The binder, a nanobody, covers a surface of an HNH nuclease domain-containing protein from Actinomycetes that consists mostly of loops, with a short stretch of strand and parts of helices.

Target sequence: MNNPRRLNSARRNKLRARVLATYTHCHLCGKPVDKSLAGTVLPGAPEVDEIIPVSRGGNPYAFENCQLAHRACNRLKSNHTTAWARARLAQQPPELGAGRVNETSMW

Starting nanobody: QVQLQESGGGLVQAGGSLRLSCAASGSSIGGNFVTWYRQAPGKQREWVATMLSDGSTSYASSVEGRFTLSRDNAKNTVYLQMNSLKPEDTAVYYCNLVGDEGTYWGQGTQVTVSS

Folding the sequences together gives this model.
């Protein structure tokens, strides 16, 4: 073992799978997440957002602190609050490109 | 501590109506997203409808035109009015709230639509 992030990645992968199986919409902008984009760097790709960021003491392994977000929305939120990010996205919705999946049954 | 309580489920004939309630305590629904999900036995959990913090709504295509979200901020409650119910609407309905402190789920309320 030479990368602590790699040990944590196995735990995060299980949590990510649970988040993607549980939710269908970005919790920041409210729009559907196309789960077929998983593993890409596209702005619409699914990401796990820590509701309380780790930099603010949030637990990145607690399922209740984790939510589904678009990559672009999650990047906008960064270490800000959910309320802050939602206000910004309501004013200026993200440019997500193609690949919309409303009502996905992945979960 | 945030808690959600669903109510209003029950047994109803096809074509009938029910109104579900999701009452929140410990957090305001007006500042948060509130989502209804449902799960029938042996099936995957399905998104039904979402109310955003500004009160705007969106619906799954299977329920659009039949189900309507509303809220009463004074009672801190979101309602799901379900009209023209079909047997395929039979499920446990779950309320979900996502706020700045985390994700919260209710215990669910059973809706059974008989043919």
């Amino acid at each position: 073992m030479n990368n602590p992030r790699r040990l944590n990645s196995a735990r995060r992968n299980k949590l990510r799978a649970r988040v993607l199986a549980t939710y269908t919409h970005c919790h920041l902008c409210g729009k559907p997440v196309d789960k077929s984009l998983a593993g890409t760097v596209l702005p619409g790709a699914p990401e796990v957002d820590e509701i309380i960021p780790v930099s603010r003491g949030g637990n990145p392994y607690a399922f209740e602190n984790c939510q589904l977000a678009h990559r672009a929305c999650n990047r906008l939120k960064s270490n800000h609050t959910t309320a802050w990010a939602r206000a910004r996205l309501a004013q200026q919705p993200p440019e997500l490109g193609a690949g919309r999946v409303n009502e996905t049954s992945m979960w | 501590q945030v808690q959600l309580q669903e109510s209003g489920g029950g047994l109803v004939q096809a074509g009938g109506s029910l109104r579900l309630s999701c009452a929140a305590s410990g957090s305001s629904i007006g500042g948060n997203f509130v989502t209804w999900y449902r799960q029938a036995p042996g099936k995957q959990r399905e998104w039904v409808a979402t109310m955003l913090s500004d009160g705007s709504t969106s619906y799954a295509s299977s329920v659009e035109g039949r189900f309507t979200l509303s809220r009463d901020n004074a009672k801190n409650t979101v309602y799901l009015q379900m009209n023209s119910l079909k047997p395929e609407d039979t499920a446990v309905y779950y309320c979900n709230l996502v706020g700045d402190e985390g994700t919260y789920w209710g215990q669910g309320t059973q809706v059974t639509v008989s043919s």

All structures and outcomes here are computed predictions, plausible but unverified by measurement. Numbering runs sequentially along each chain rather than following an antibody scheme. Each candidate makes substitutions in the baseline, the best nanobody so far, and they carry forward only where stated.

## Candidate 1

Problem: In CDR1, Asn32 grazes target Arg86, while Phe33 rests on that arginine and the target's His27–Gly30 loop. Would N32G with F33Y likely compromise the binder's hold?

Solution: Yes, probably severely. No reliable bound pose emerges, so neither substitution can be singled out.

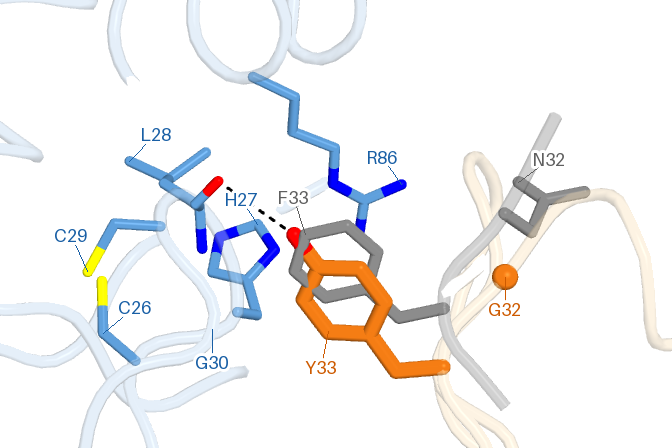
N32G and F33Y, with old side chains in gray, new in orange, and target Cys26–Gly30 and Arg86 in blue. Here and below, any dashes link polar atoms that lie close in one sampled model; the discussion ignores those that don't recur across predictions.

## Candidate 2

Problem: Asp54 in CDR2 has no lasting target contact. With D54S, is binding tightened or loosened?

Solution: Tightened, by the prediction, and D54S joins the baseline. Serine makes no lasting contact either, so the contacts leave the gain unexplained.

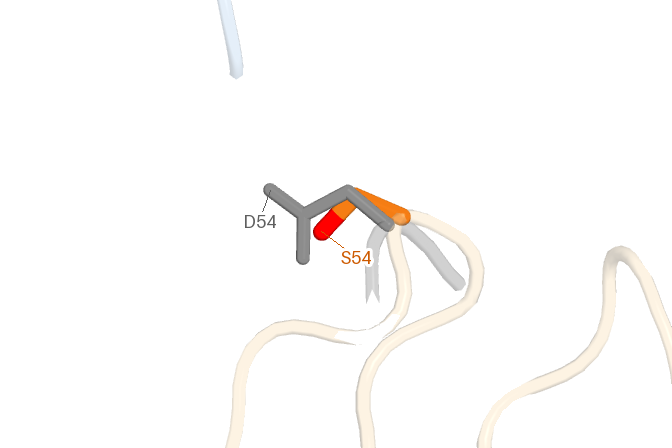
D54S, with no target residue near enough to draw.

## Candidate 3

Problem: In CDR3, Val98 lies against target His27 and Gln67 and makes a backbone hydrogen bond to Arg86. Thr103 touches target Tyr23 and Glu64, bonds to Gln67 and pairs backbones with Glu64. In what direction, if any, would V98I with T103N move binding?

Solution: Sharply downward, as modelled. Isoleucine keeps valine's contacts. Asparagine bonds to target Tyr23 and touches Ile51 but loses Glu64 and Gln67, making it the likelier cause.

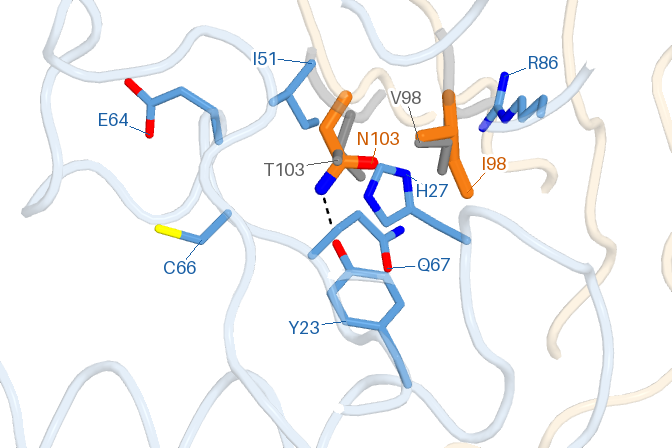
V98I and T103N among target Tyr23, His27, Glu64, Gln67 and Arg86.

## Candidate 4

Problem: Asp100 in CDR3 hydrogen-bonds to the backbone of target Thr82 and Ala83. How does D100Y look for binding?

Solution: Very poor; predicted binding deteriorates, leaving no dependable pose. A small carboxylate suits the exposed backbone amides at the start of a helix, a role tyrosine probably cannot fill.

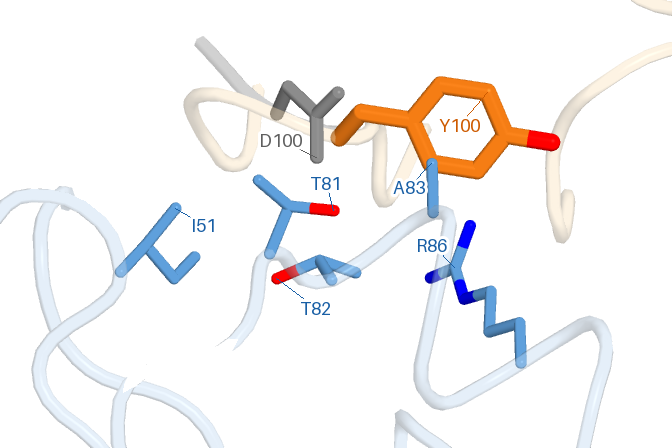
D100Y beside target Thr81, Thr82 and Ala83.

## Candidate 5

Problem: Around the binder's hydrogen-bonded Asp100, Asn96 brushes target Tyr23 and Gln67, Gly99 skims target Ile51, Thr82 and Arg86, and Glu101 grazes target Ile52. What are N96S, G99R, D100H and E101D together likely to do to binding?

Solution: Likely diminish it greatly. The binder has no credible placement. Losing the aspartate at 100 may suffice, but the four effects are inseparable.

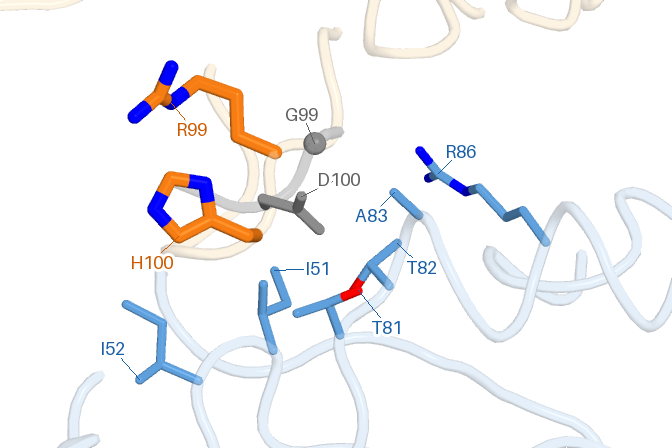
D100H and G99R laid onto the earlier design's pose, near target Ile51, Thr82 and Ala83.

## Candidate 6

Problem: Ser53 in CDR2 just reaches target Arg86. Would S53Y likely compromise the hold?

Solution: Yes, a large loss is predicted, with no trustworthy pose. There may be too little room here for an aromatic ring.

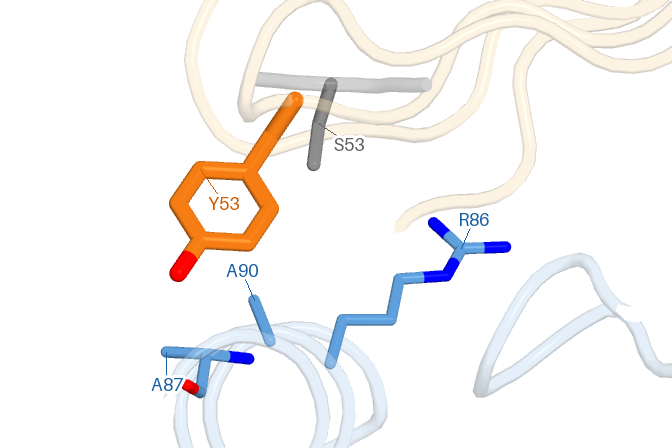
S53Y near target Arg86, Ala87 and Ala90.

## Candidate 7

Problem: In this baseline, Phe33 rests on target His27, Leu28 and Arg86. With F33W, is binding tightened or loosened?

Solution: Tightened, as computed, and F33W is kept. The larger ring also covers target Cys29 and Gly30, plausibly fitting the loop better. Binder Thr103 and Trp105 gain hydrogen bonds to target Tyr23, and the threonine now meets target Ile51.

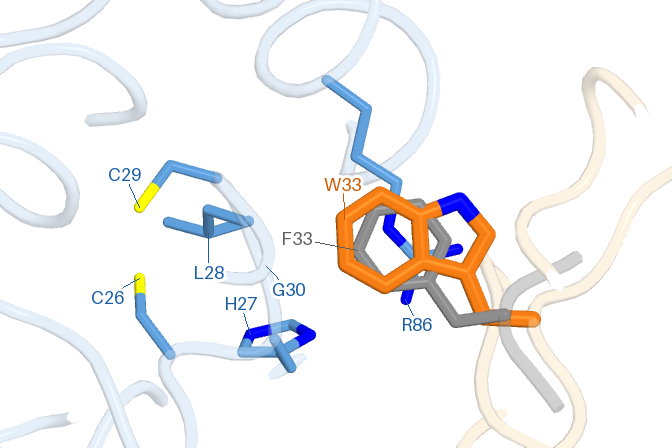
F33W against target Cys26–Gly30 and Arg86.

## Candidate 8

Problem: Binder Thr103 now bonds to target Tyr23 and Gln67, nestles against Ile51, Glu64 and Gln67, and pairs backbones with Glu64. In what direction, if any, would T103V move binding?

Solution: Far downward, in the prediction. Valine retains the backbone pairing and touches target Ile51 and Gln67, but loses the other hydrogen bonds. Since it essentially swaps a hydroxyl for a methyl, the hydroxyl appears important.

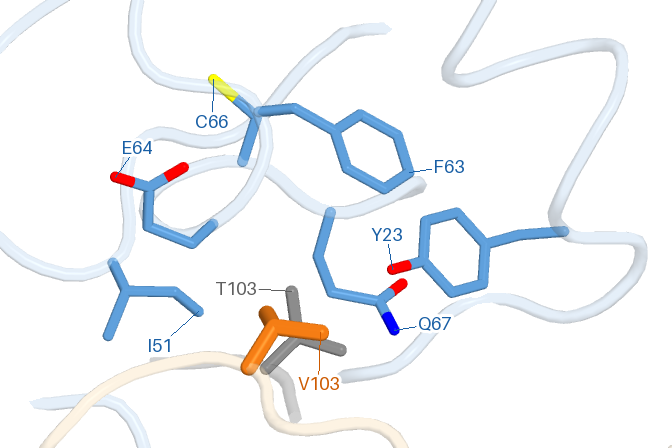
T103V among target Tyr23, Ile51, Glu64 and Gln67.

## Candidate 9

Problem: Gly99 in CDR3 skims target Ile51, Thr82 and Arg86. How does G99S look for binding?

Solution: Poor; modelled binding deteriorates. Serine still skims the first two, and binder Asp100 gains target Thr81. However, binder Val98 loses target His27, and binder Thr103 loses its bond to target Tyr23 and contact with Ile51. Even a small side chain seems to shift CDR3.

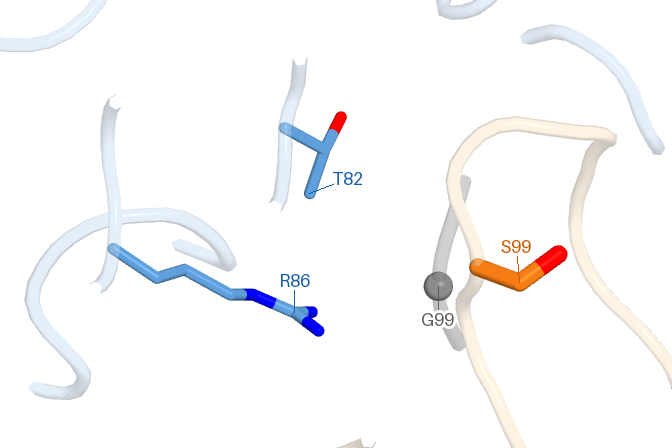
G99S near target Thr82 and Arg86.

## Candidate 10

Problem: Ser58 in CDR2 has no stable contact, while binder Val98 lies against target His27 and Gln67, with a backbone bond to Arg86. What are S58T and V98S likely to do to binding?

Solution: Enhance it, by the prediction, and both enter the baseline. Ser98 keeps the backbone bond and adds hydrogen bonds to target Gln67 and Arg86, polar neighbours that should suit a hydroxyl. Binder Thr58 stays unengaged, so V98S is the likelier contributor, though it is not tested alone.

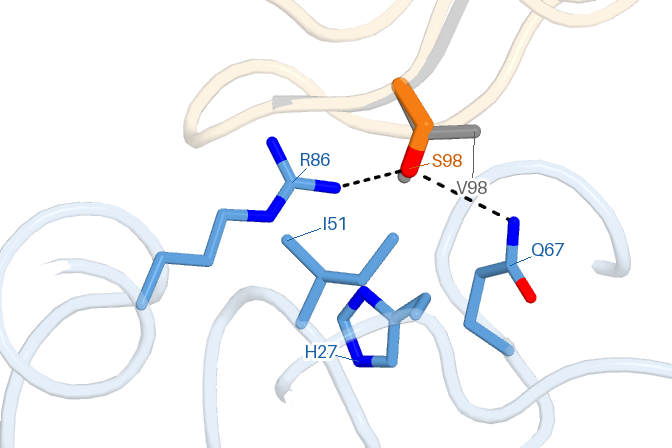
V98S among target His27, Gln67 and Arg86.

## Candidate 11

Problem: Asn96 in CDR3 brushes target Tyr23 and Gln67. Would N96D likely compromise the hold?

Solution: Yes, a weaker hold is expected. Aspartate brushes only target Tyr23. Binder Ser98 loses its bond to target Gln67, and binder Thr103 its bond to target Tyr23 and contact with Ile51. The new charge may unsettle this network.

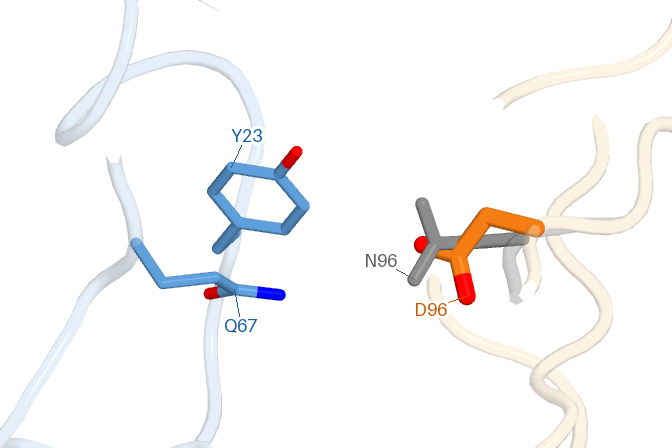
N96D near target Tyr23 and Gln67.

## Candidate 12

Problem: Tyr104 in CDR3 grazes target Glu64. With Y104R, is binding tightened or loosened?

Solution: Seemingly neither in the model, so the baseline stands. Arginine meets target Glu64 more fully, but binder Ser98 and Thr103 lose their bonds to target Gln67, perhaps cancelling the benefit.

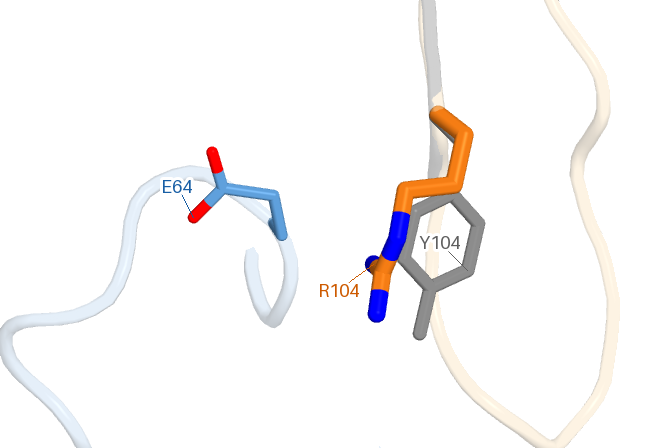
Y104R beside target Glu64.

## Candidate 13

Problem: Gly30 and Gly31 in CDR1 and Glu101 in CDR3 currently lack lasting contacts, and Tyr104 grazes target Glu64. In what direction, if any, would G30S, G31V, E101T and Y104F move binding?

Solution: Upward, as predicted, and all four carry forward. Phe104 settles against target Glu64, binder Thr101 brushes target Ile52, and the CDR1 pair remains unengaged. Closer packing may help, but no single substitution can take the credit.

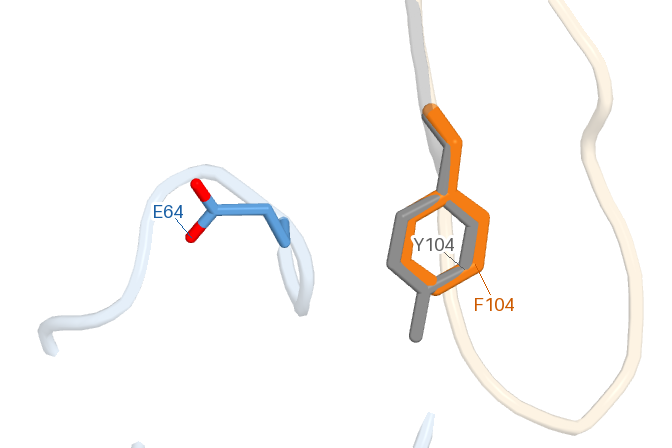
Y104F beside target Glu64.

## Candidate 14

Problem: Binder Asn32 grazes target Arg86, Thr101 grazes target Ile52, and Gly102 skims target Ile51 and Glu64. Thr103 bonds to target Tyr23, Glu64 and Gln67. How do N32Q, T101I, G102L and T103A look for binding?

Solution: Poor; computed binding deteriorates. Glutamine loses touch, isoleucine brushes target Ile51, and alanine keeps only the backbone pairing. Leucine lies against target Ile52, Glu64 and Asn65, and binder Asp100 against target Thr81 and Thr82, possibly offsetting part of the hydroxyl's loss at 103.

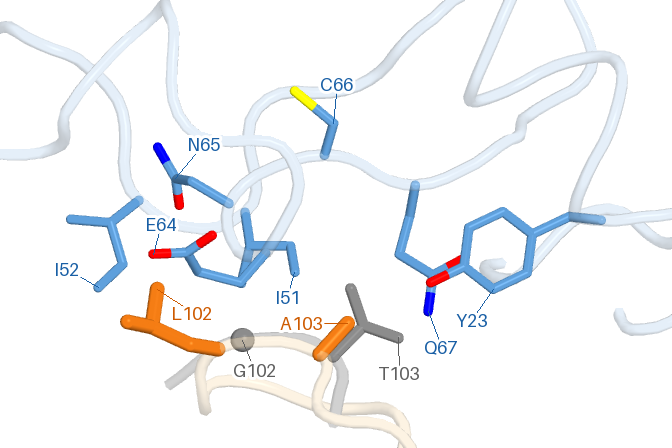
T103A and G102L among target Tyr23, Ile52, Glu64, Asn65 and Gln67.

## Candidate 15

Problem: Binder Trp33 covers target His27–Gly30 and Arg86, while Thr103 bonds to target Tyr23, Glu64 and Gln67. What are W33Q and T103A likely to do to binding?

Solution: Diminish it greatly, the model suggests. Glutamine touches only target Arg86, and alanine retains just the backbone pairing and a contact with target Gln67. The missing ring and hydroxyl probably both matter.

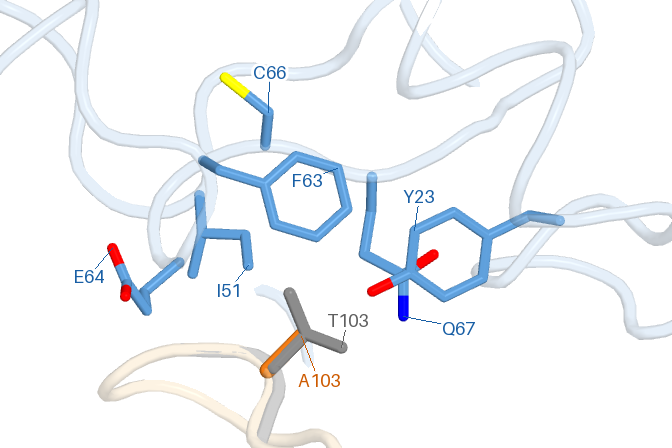
T103A among target Tyr23, Glu64 and Gln67.

## Candidate 16

Problem: Binder Thr103 sits against target Ile51 while bonding to Tyr23, Glu64 and Gln67. Would T103Y likely compromise the hold?

Solution: Yes, severely, as modelled. Tyrosine touches target Ile51 and Gln67 but loses all of threonine's hydrogen bonds, and binder Ser98 loses its bond to target Gln67. The ring seems too bulky, and new contacts from binder Thr58 and Asp100 to target Met106 and Thr82, respectively, do not compensate.

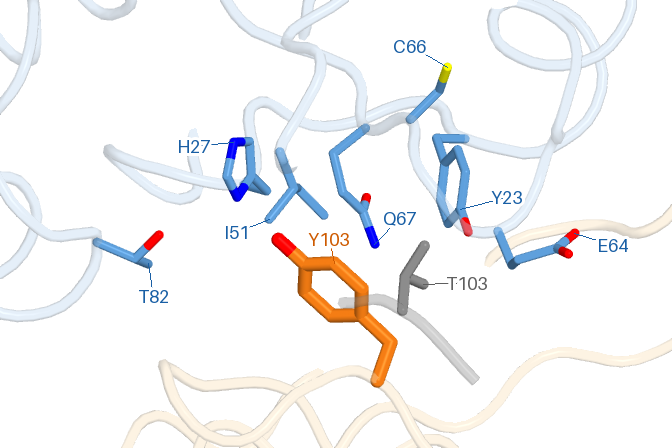
T103Y among target Tyr23, Ile51, Glu64 and Gln67.

## Candidate 17

Problem: Binder Gly99 skims target Ile51, Thr82 and Arg86, and Asp100 bonds to the backbone of target Thr82 and Ala83. With G99K and D100E, is binding tightened or loosened?

Solution: Much loosened, by the prediction. Glutamate keeps those bonds and leans on target Thr81 and Thr82, while lysine only skims Ile51. Binder Trp47 gains target Thr24, but binder Thr103 loses its bond to target Gln67. Either longer side chain could be displacing CDR3.

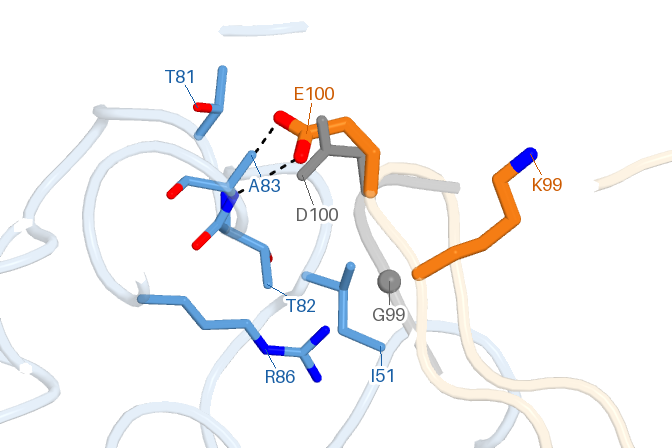
D100E and G99K near target Ile51, Thr81, Thr82 and Ala83.

## Candidate 18

Problem: Binder Asn96 still brushes target Tyr23 and Gln67. In what direction, if any, would N96D move binding on the updated baseline?

Solution: Steeply downward, as computed, with no reliable pose. The charge again seems unwelcome, though the contacts do not explain the larger penalty.

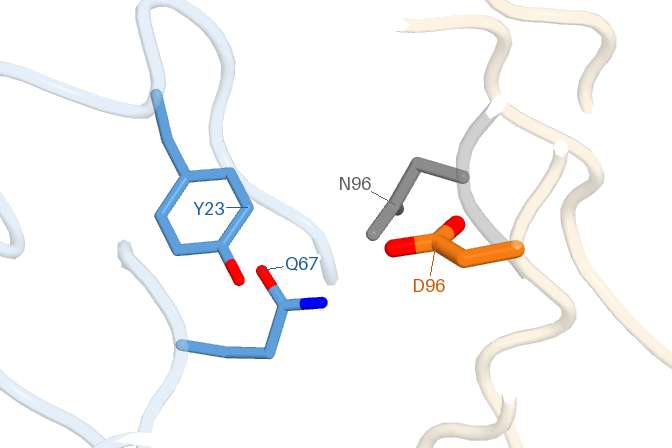
N96D beside target Tyr23 and Gln67.

## What this target wants

Candidate 13 is the overall best, carrying G30S, G31V, F33W, D54S, S58T, V98S, E101T and Y104F. It is predicted to be far better than the start, with a confidently modelled interface.

Final nanobody: QVQLQESGGGLVQAGGSLRLSCAASGSSISVNWVTWYRQAPGKQREWVATMLSSGSTTYASSVEGRFTLSRDNAKNTVYLQMNSLKPEDTAVYYCNLSGDTGTFWGQGTQVTVSS

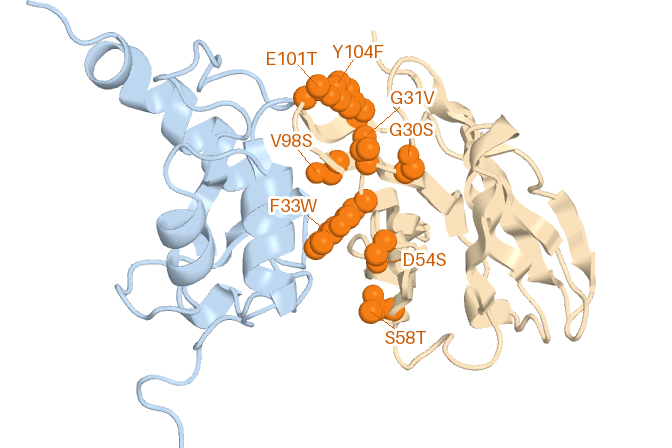
The final complex, with the target pale blue, the binder pale orange and substituted side chains as orange spheres.

The predictions favor a broad aromatic ring at binder position 33, covering target His27–Gly30 and Arg86. In CDR3 they favor small polar side chains: serine at 98 for target Gln67 and Arg86, aspartate at 100 for the backbone of target Thr82 and Ala83, and threonine at 103 for target Tyr23, Gln67 and the Glu64 backbone. Aromatic residues complete the interface, with binder Phe104 on target Glu64 and the unvaried framework residues Tyr37, Trp47 and Trp105 along target Thr22, Tyr23 and His25.

In the binder, the predictions argue against replacing Thr103 or Asp100, adding a side chain at Gly99, placing a negative charge at 96, or putting a bulky ring at 53.